# Fitting a nanobody to toxin RelE1

The nanobody in this tutorial covers a mostly helical surface of toxin RelE1, where leucines, alanines and a valine lie beside acidic and basic side chains.

Target sequence: MNYRVRLLPPARSDLIRVSNFLAEVSPGAALRAADVLDKALRTLAMFPERAPKNRIGGRDMIVRFGQAGYVIRYRVVGADVIVTRIFHTLEDRSA

Starting nanobody: DVQLQASGGGSVQAGGSLRLSCVASQNIFRTSSSGWYRQVPGSQRERVALIGNFITMYAGSVEGRFTISRDNAKNSIYLQMNNLKPEDSAVYYCRAEAKRDYWGQGTQVTVSS

In silico complex, binder last:
């Protein structure tokens, strides 16, 4: 154990949104995508500084899934990894 | 070596409930993506429920009827199955995916109409 990963309310809502969207169009893929996302979030507890810094003072972790994927946006504060947003790669991220 | 023991299966009438348990010989569920799968003879094994550290998700066919849970103090995951239907009849397997895949031996669920 190294860091505590915390999802802020917007990120928690994002996670539900991206998971539900895929479940509506491809239920089988939704379970695989949920697994991939959960593993990515667990990776942040171990190695939060591997992902490149973004232009707004945080970091963006790219999670590949099929031809697209997800972006986990977060900041490292002390021993905490604060997940602020989760996007599908084709969403407007307003960086 | 980690061993998973699945139990709690049995025969029940449609509309009934069963609770499956999966006990690990070591603390594996805290650091793994875990879940339940089921298989009818002659078919591929299908994922029924997933429980990770951040996400819990179900196959559409069981959404609202099945609930997965984890008790790390007991090295266990559970599947509460309510409002069972004959099409839920299968061998149910627990799985923990860590550095390696670990599978339980399976427990039979039979739902009669």
């Amino acid at each position: 154990m190294n860091y505590r990963v915390r999802l802020l309310p917007p990120a928690r809502s994002d996670l539900i949104r991206v998971s539900n969207f895929l479940a509506e169009v491809s239920p089988g893929a939704a379970l695989r995508a949920a697994d991939v996302l959960d593993k990515a979030l667990r990776t942040l507890a171990m190695f939060p500084e591997r992902a490149p810094k973004n232009r707004i003072g945080g970091r963006d972790m790219i999670v590949r899934f099929g031809q697209a994927g997800y972006v986990i946006r977060y900041r490292v504060v002390g021993a905490d990894v604060i997940v602020t947003r989760i996007f599908h790669t084709l969403e407007d991220r307003s960086a | 070596d980690v061993q998973l023991q699945a139990s709690g299966g049995g025969s029940v009438q449609a509309g009934g409930s069963l609770r499956l348990s999966c006990v690990a010989s070591q603390n594996i569920f805290r650091t793994s993506s875990s879940g339940w799968y089921r298989q009818v003879p002659g078919s591929q094994r299908e994922r029924v429920a997933l429980i990770g550290n951040f996400i819990t998700m179900y196959a559409g066919s069981v959404e609202g009827r099945f609930t997965i849970s984890r008790d790390n103090a007991k090295n266990s995951i559970y599947l509460q199955m309510n409002n069972l239907k004959p099409e839920d009849s299968a061998v149910y397997y627990c799985r923990a995916e860590a550095k390696r895949d670990y599978w339980g031996q399976g427990t039979q669920v039979t739902v009669s109409s």

Numbering runs sequentially along each chain and follows no antibody scheme. All structures and binding changes here are computational predictions, not observations. Each mutant carries a substitution in the binder and is compared with the incumbent, the best design so far, from which it is made.

## 1. Gly52Glu

Q: Is Gly52Glu, in CDR2, positive, negative or null for affinity?

A: Strongly negative, the prediction says. Gly52 only grazes target Asp38, and the mutant has no reliable bound arrangement. Glutamate probably brings both crowding and an unwelcome negative charge.

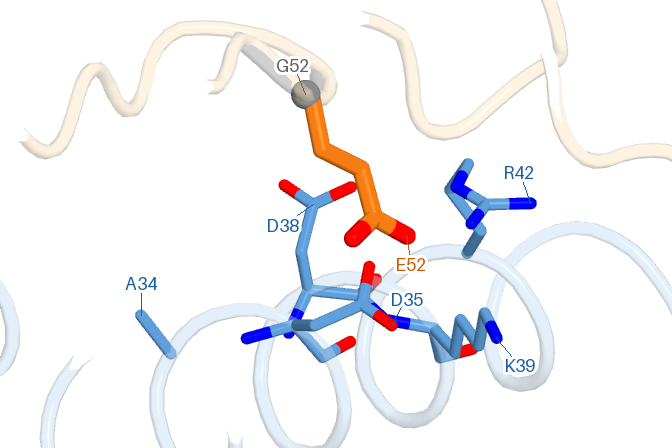
Gly52Glu laid onto the incumbent's pose, with the old side chain gray, the new one orange, and target residues including Asp35 and Asp38 blue. Here and below, any dashes link polar atoms that lie close in one sampled model; the description keeps to bonds found in a majority of the models.

## 2. Thr31Ile

Q: Could you tell me whether Thr31Ile, in CDR1, tends to improve or spoil binding?

A: It seems to do neither in the model, so the incumbent stays. Both side chains merely brush target Arg42. Elsewhere, binder Arg47 loses its hydrogen bond to the backbone of target Leu31, at no evident cost.

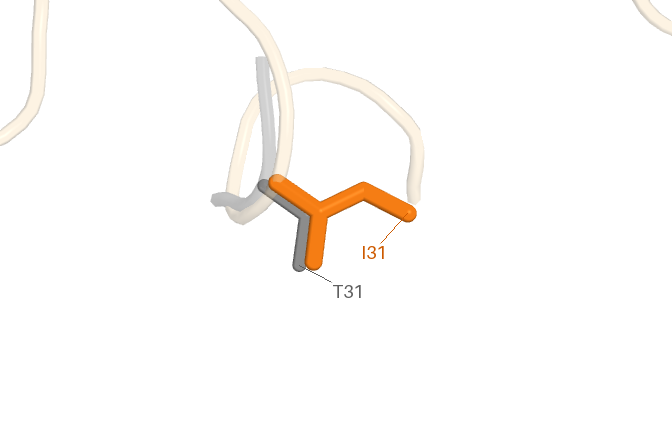
Thr31Ile, with no target residue near enough to be drawn.

## 3. Ile55Thr

Q: With Ile55Thr, in CDR2, is binding tightened or loosened?

A: Greatly loosened, by the look of the model. Ile55 rests against target Leu15, Ala34, Leu37 and Asp38, and its backbone hydrogen-bonds to Asp38. The mutant cannot be placed with confidence, perhaps because the smaller, polar threonine fills this largely greasy patch poorly.

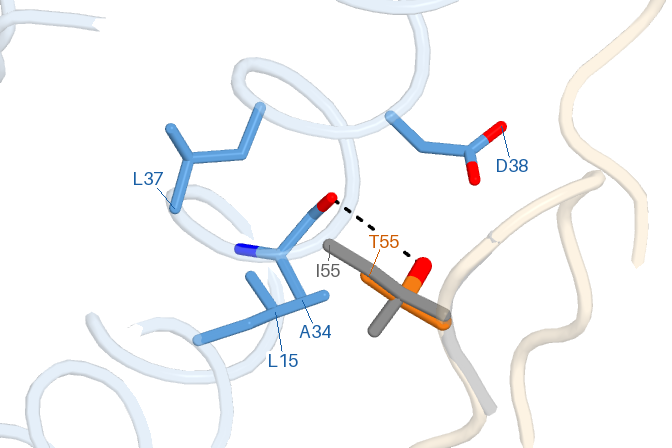
Ile55Thr among target Leu15, Ala34, Leu37 and Asp38.

## 4. Gly52Arg

Q: If Gly52Arg were adopted, would it be worth keeping?

A: No, predicted binding declines sharply. Glycine's faint contact with target Asp38 gives way to an uncertain pose. A charge opposite to the aspartate's does not help, which suggests a shortage of room.

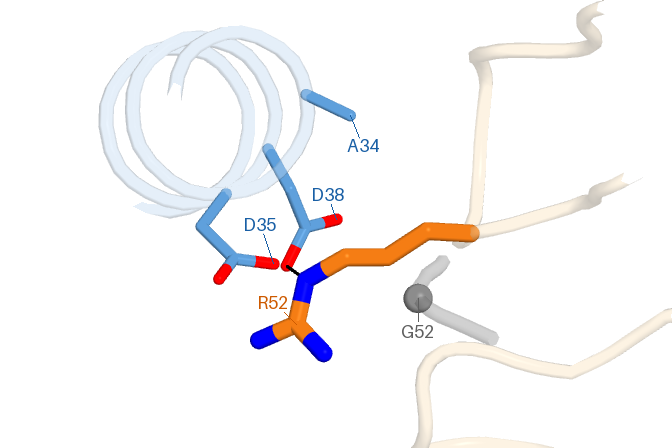
Gly52Arg beside target Ala34, Asp35 and Asp38.

## 5. Leu50Asn

Q: How would you rate Leu50Asn, in CDR2, for affinity: positive, negative or null?

A: Very negative, as computed. Leu50 leans on target Asp35, whereas asparagine yields no convincing complex. Leucine's nonpolar bulk may matter even beside a charged partner.

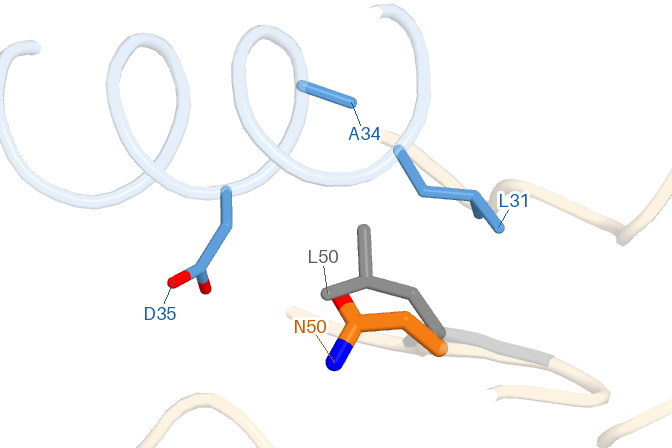
Leu50Asn laid onto the incumbent's pose, near target Leu31, Ala34 and Asp35.

## 6. Ser33Asn

Q: Does Ser33Asn, in CDR1, tend to improve or spoil binding?

A: It is predicted to improve it, and this mutant becomes the incumbent. Serine hydrogen-bonds to target Asp35. Asparagine keeps that bond, adds others to the Asp35 backbone and target Arg42, and lies against Asp35 and target Lys39. Its longer amide, both donor and acceptor, seems to suit this mixed-charge surface. Binder Phe54 also gains packing against target Asp38, while binder Arg47 loses its hydrogen bond to target Leu31.

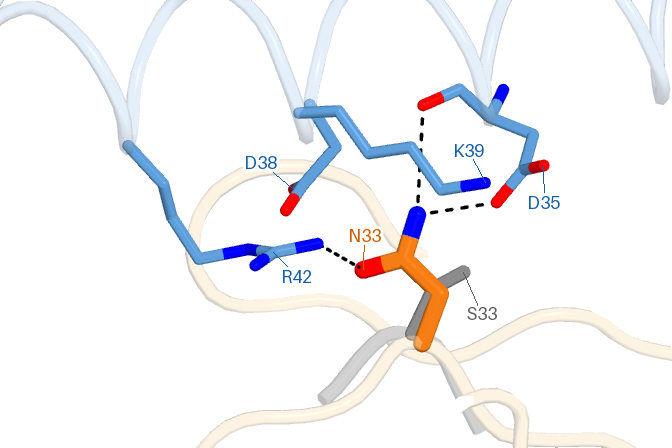
Ser33Asn with target Asp35, Asp38, Lys39 and Arg42.

## 7. Leu50Gln

Q: With Leu50Gln, is binding tightened or loosened?

A: Much loosened, in the model. Leucine's packing against target Asp35 becomes glancing contact with target Leu31, Ala34 and Asp35, and binder Met57 loses its hold on Leu31. The polar replacement apparently fits less snugly.

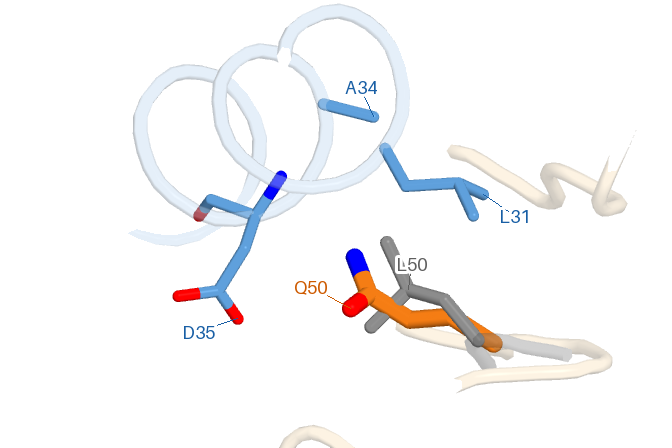
Leu50Gln near target Leu31, Ala34 and Asp35.

## 8. Leu50Asn

Q: With the binder's Asn33 now in place, would Leu50Asn be worth keeping?

A: No, computed binding falls steeply. Asparagine forms a hydrogen bond to target Asp35, but that seems a poor exchange for leucine's packing.

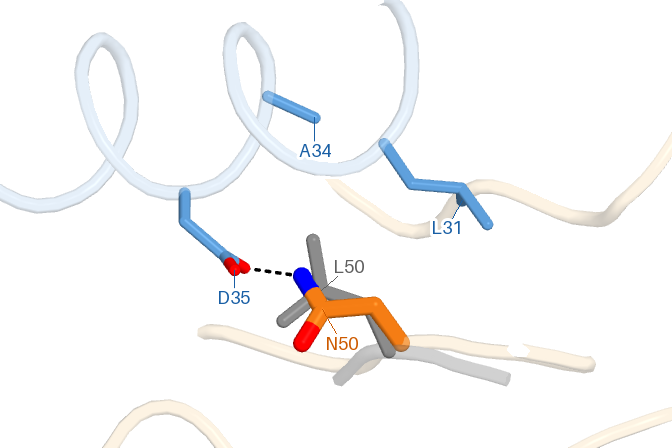
Leu50Asn beside target Leu31, Ala34 and Asp35.

## 9. Glu97Asn

Q: Is Glu97Asn, in CDR3, positive, negative or null for affinity?

A: Heavily negative, by prediction. Glu97 forms a salt bridge with target Lys39 while sitting near the like charge of target Asp35. Asparagine rests against Asp35 but gives up the bridge, and binder Met57 no longer packs against target Leu31. Those losses probably outweigh any relief from repulsion.

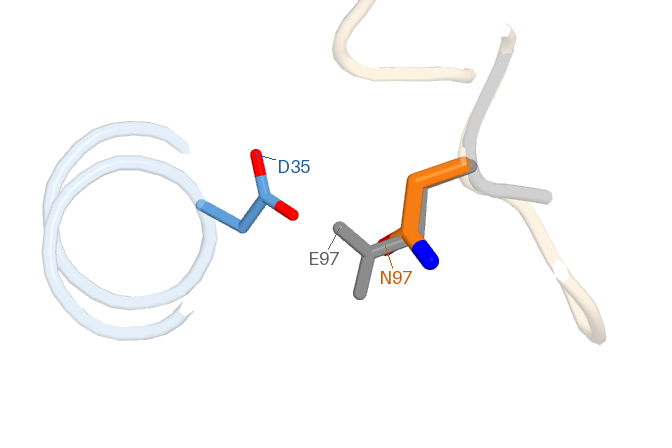
Glu97Asn near target Asp35, with the old binder laid onto the new pose.

## 10. Asn53Ile

Q: Would you say Asn53Ile, in CDR2, tends to improve or spoil binding?

A: It is expected to spoil it. Both residues lie against target Arg42 and hydrogen-bond through their backbone to target Asp38, and the backbone of binder Thr31 even gains a bond to Arg42. The contacts do not explain the decline.

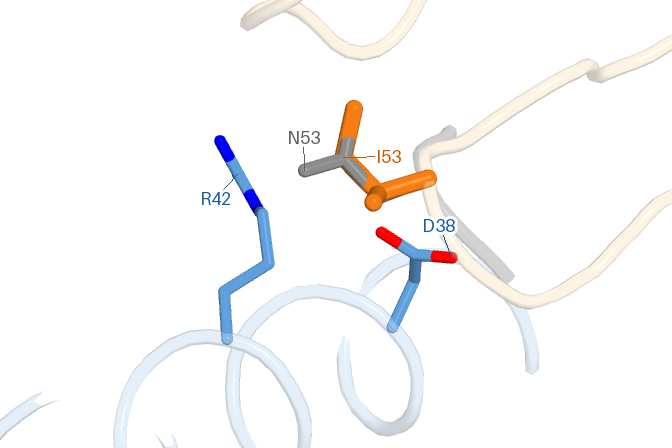
Asn53Ile with target Asp38 and Arg42.

## 11. Thr31Leu

Q: Does Thr31Leu tighten or loosen binding?

A: It loosens it, going by the prediction. Leucine, like threonine, hardly reaches target Arg42, so the contacts offer no clear cause.

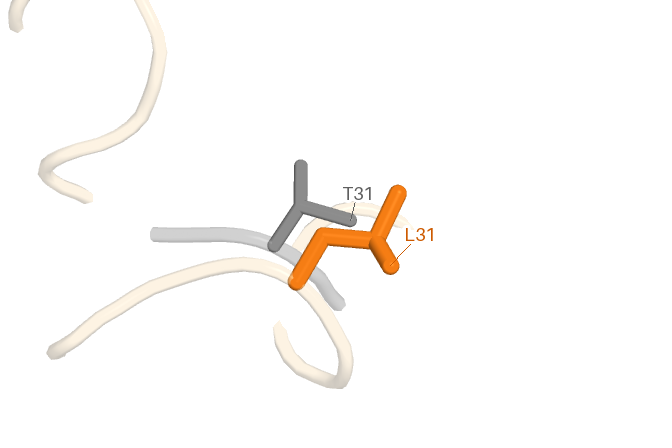
Thr31Leu, with no target residue close enough to appear.

## 12. Asn33Lys

Q: If Asn33Lys were adopted, would it be worth keeping?

A: No, modelled binding drops severely. Asn33 engages target Asp35, Lys39 and Arg42, while the mutant finds no dependable pose. Lysine cannot reproduce the amide's hydrogen bonding and may be repelled by the basic neighbours.

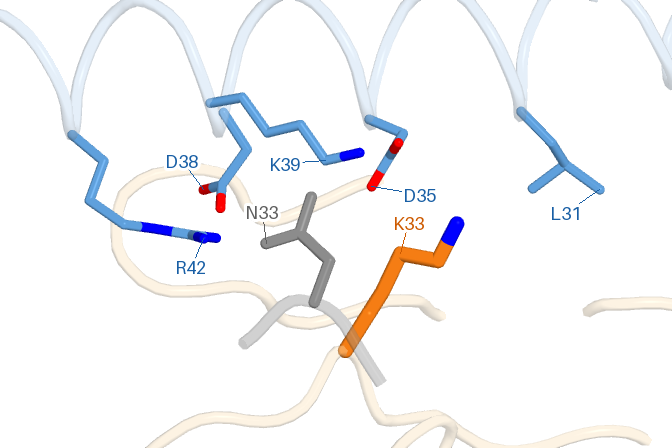
Asn33Lys among target Leu31, Asp35, Asp38, Lys39 and Arg42.

## 13. Glu97His

Q: How does Glu97His rate for affinity: positive, negative or null?

A: Negative, as modelled. The salt bridge to target Lys39 dwindles to a light touch, again suggesting that a negative charge is useful here.

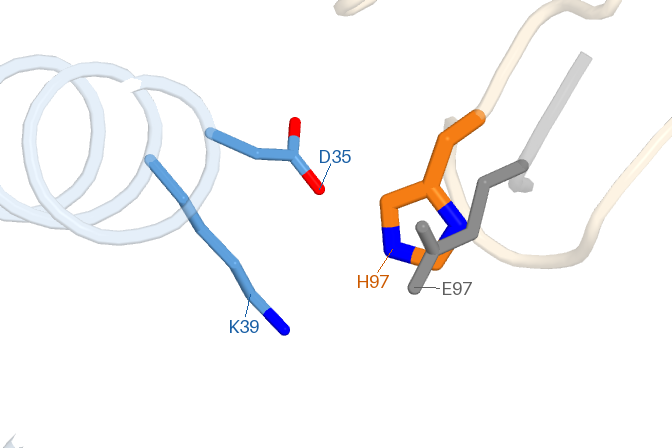
Glu97His near target Asp35 and Lys39.

## 14. Gly52Arg

Q: In a binder carrying Asn33, does Gly52Arg tend to improve or spoil binding?

A: It spoils predicted binding badly. With arginine replacing the glycine beside target Asp38, the complex is again uncertain. Space probably remains too tight.

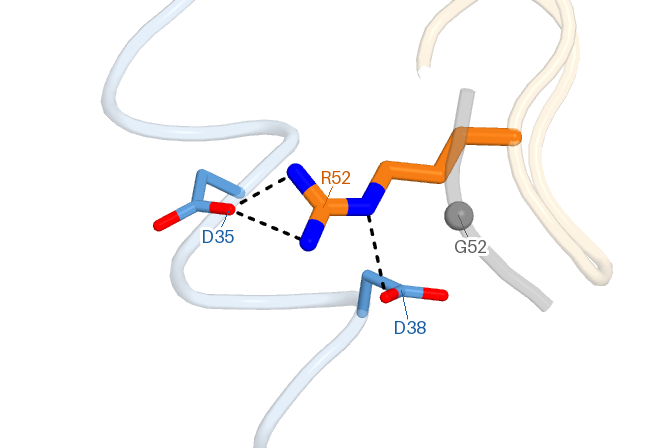
Gly52Arg with target Asp35 and Asp38.

## 15. Ala59Trp

Q: With Ala59Trp, in CDR2, is binding tightened or loosened?

A: Loosened a great deal, the model suggests. Alanine just skims target Leu31, and the mutant has no trustworthy placement. The large indole ring may not fit.

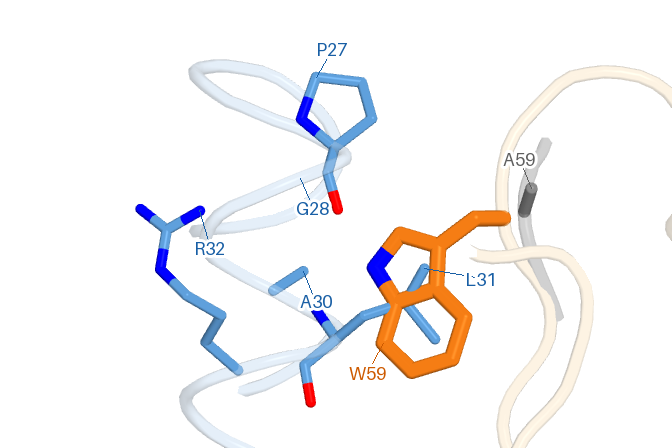
Ala59Trp laid onto the incumbent's pose, near target Pro27, Gly28, Ala30, Leu31 and Arg32.

## 16. Gly52Leu

Q: Would Gly52Leu be worth keeping for binding purposes?

A: No, binding is predicted to decline greatly. Leucine presses against target Ala34 and Asp38, where glycine made little contact. However, binder Asn33 loses its hydrogen bonds to the target's Asp35 backbone and Arg42, and binder Leu50 loses its packing against Asp35. The added bulk seems to pry neighbouring contacts apart.

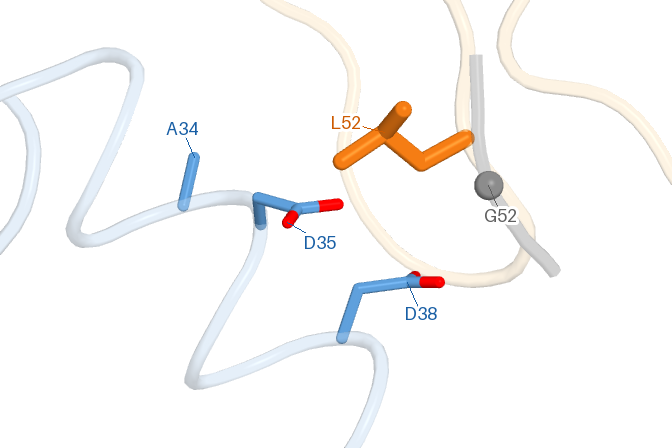
Gly52Leu beside target Ala34, Asp35 and Asp38.

## 17. Phe54Tyr

Q: Is Phe54Tyr, in CDR2, positive, negative or null for affinity?

A: Positive, by prediction, and Tyr54 joins Asn33 in the incumbent. Either residue nestles against target Val5, Asp38, Leu41 and Arg42, with its backbone hydrogen-bonded to Asp38. The hydroxyl may suit these partly polar surroundings, but no new contact accounts for the gain.

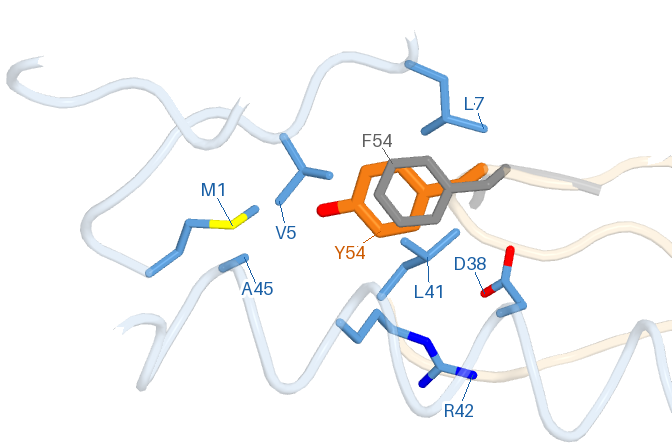
Phe54Tyr among target residues including Val5, Asp38, Leu41 and Arg42.

## 18. Asn53Val

Q: Could you tell me whether Asn53Val tends to improve or spoil binding?

A: It improves computed binding and is carried forward. The backbone bond to target Asp38 and the packing against target Arg42 persist, leaving the gain unexplained. Isoleucine fared worse than asparagine here, but before the binder had Tyr54, so either size or context could separate the results.

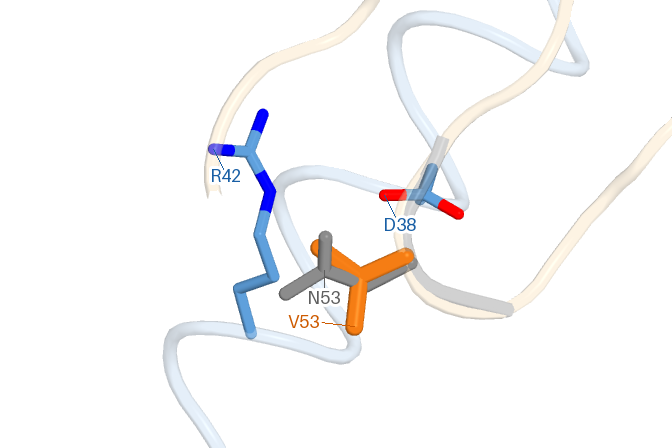
Asn53Val with target Asp38 and Arg42.

## What this target wants

The best design combines Ser33Asn, Asn53Val and Phe54Tyr. Its interface is confidently modelled, and its predicted binding is far better than that of the starting nanobody.

Final sequence: DVQLQASGGGSVQAGGSLRLSCVASQNIFRTSNSGWYRQVPGSQRERVALIGVYITMYAGSVEGRFTISRDNAKNSIYLQMNNLKPEDSAVYYCRAEAKRDYWGQGTQVTVSS

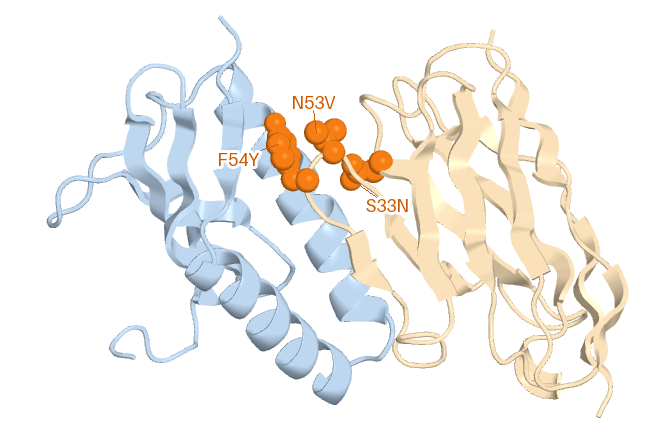
The whole final complex, with the target pale blue, the binder pale orange, and side chains that differ from the start as orange spheres.

The predictions favor a CDR2 that grips target Asp38 through the backbone of binder positions 53 to 55. Their preferred side chains are valine at 53 against target Arg42, tyrosine at 54 over target Val5 and Leu41, and hydrophobic isoleucine at 55 against target Leu15, Leu37 and Leu41. Binder Met57, never varied, extends the packing to target Ser19, Leu31 and Ala34.

Around this core, they favor an amide at binder position 33 that hydrogen-bonds to target Asp35 and Arg42, leucine at 50 against Asp35, and an acid at 97 paired with target Lys39. The final model also shows binder Arg47 in a salt bridge with Asp35, and the backbone of binder Thr31 bonded to Arg42.

Within the binder, the predictions argue against crowding out Gly52, putting polar residues at 50 or 55, removing the charge at 97, or placing lysine at 33 or tryptophan at 59. Larger hydrophobic residues at 31 bring no expected benefit.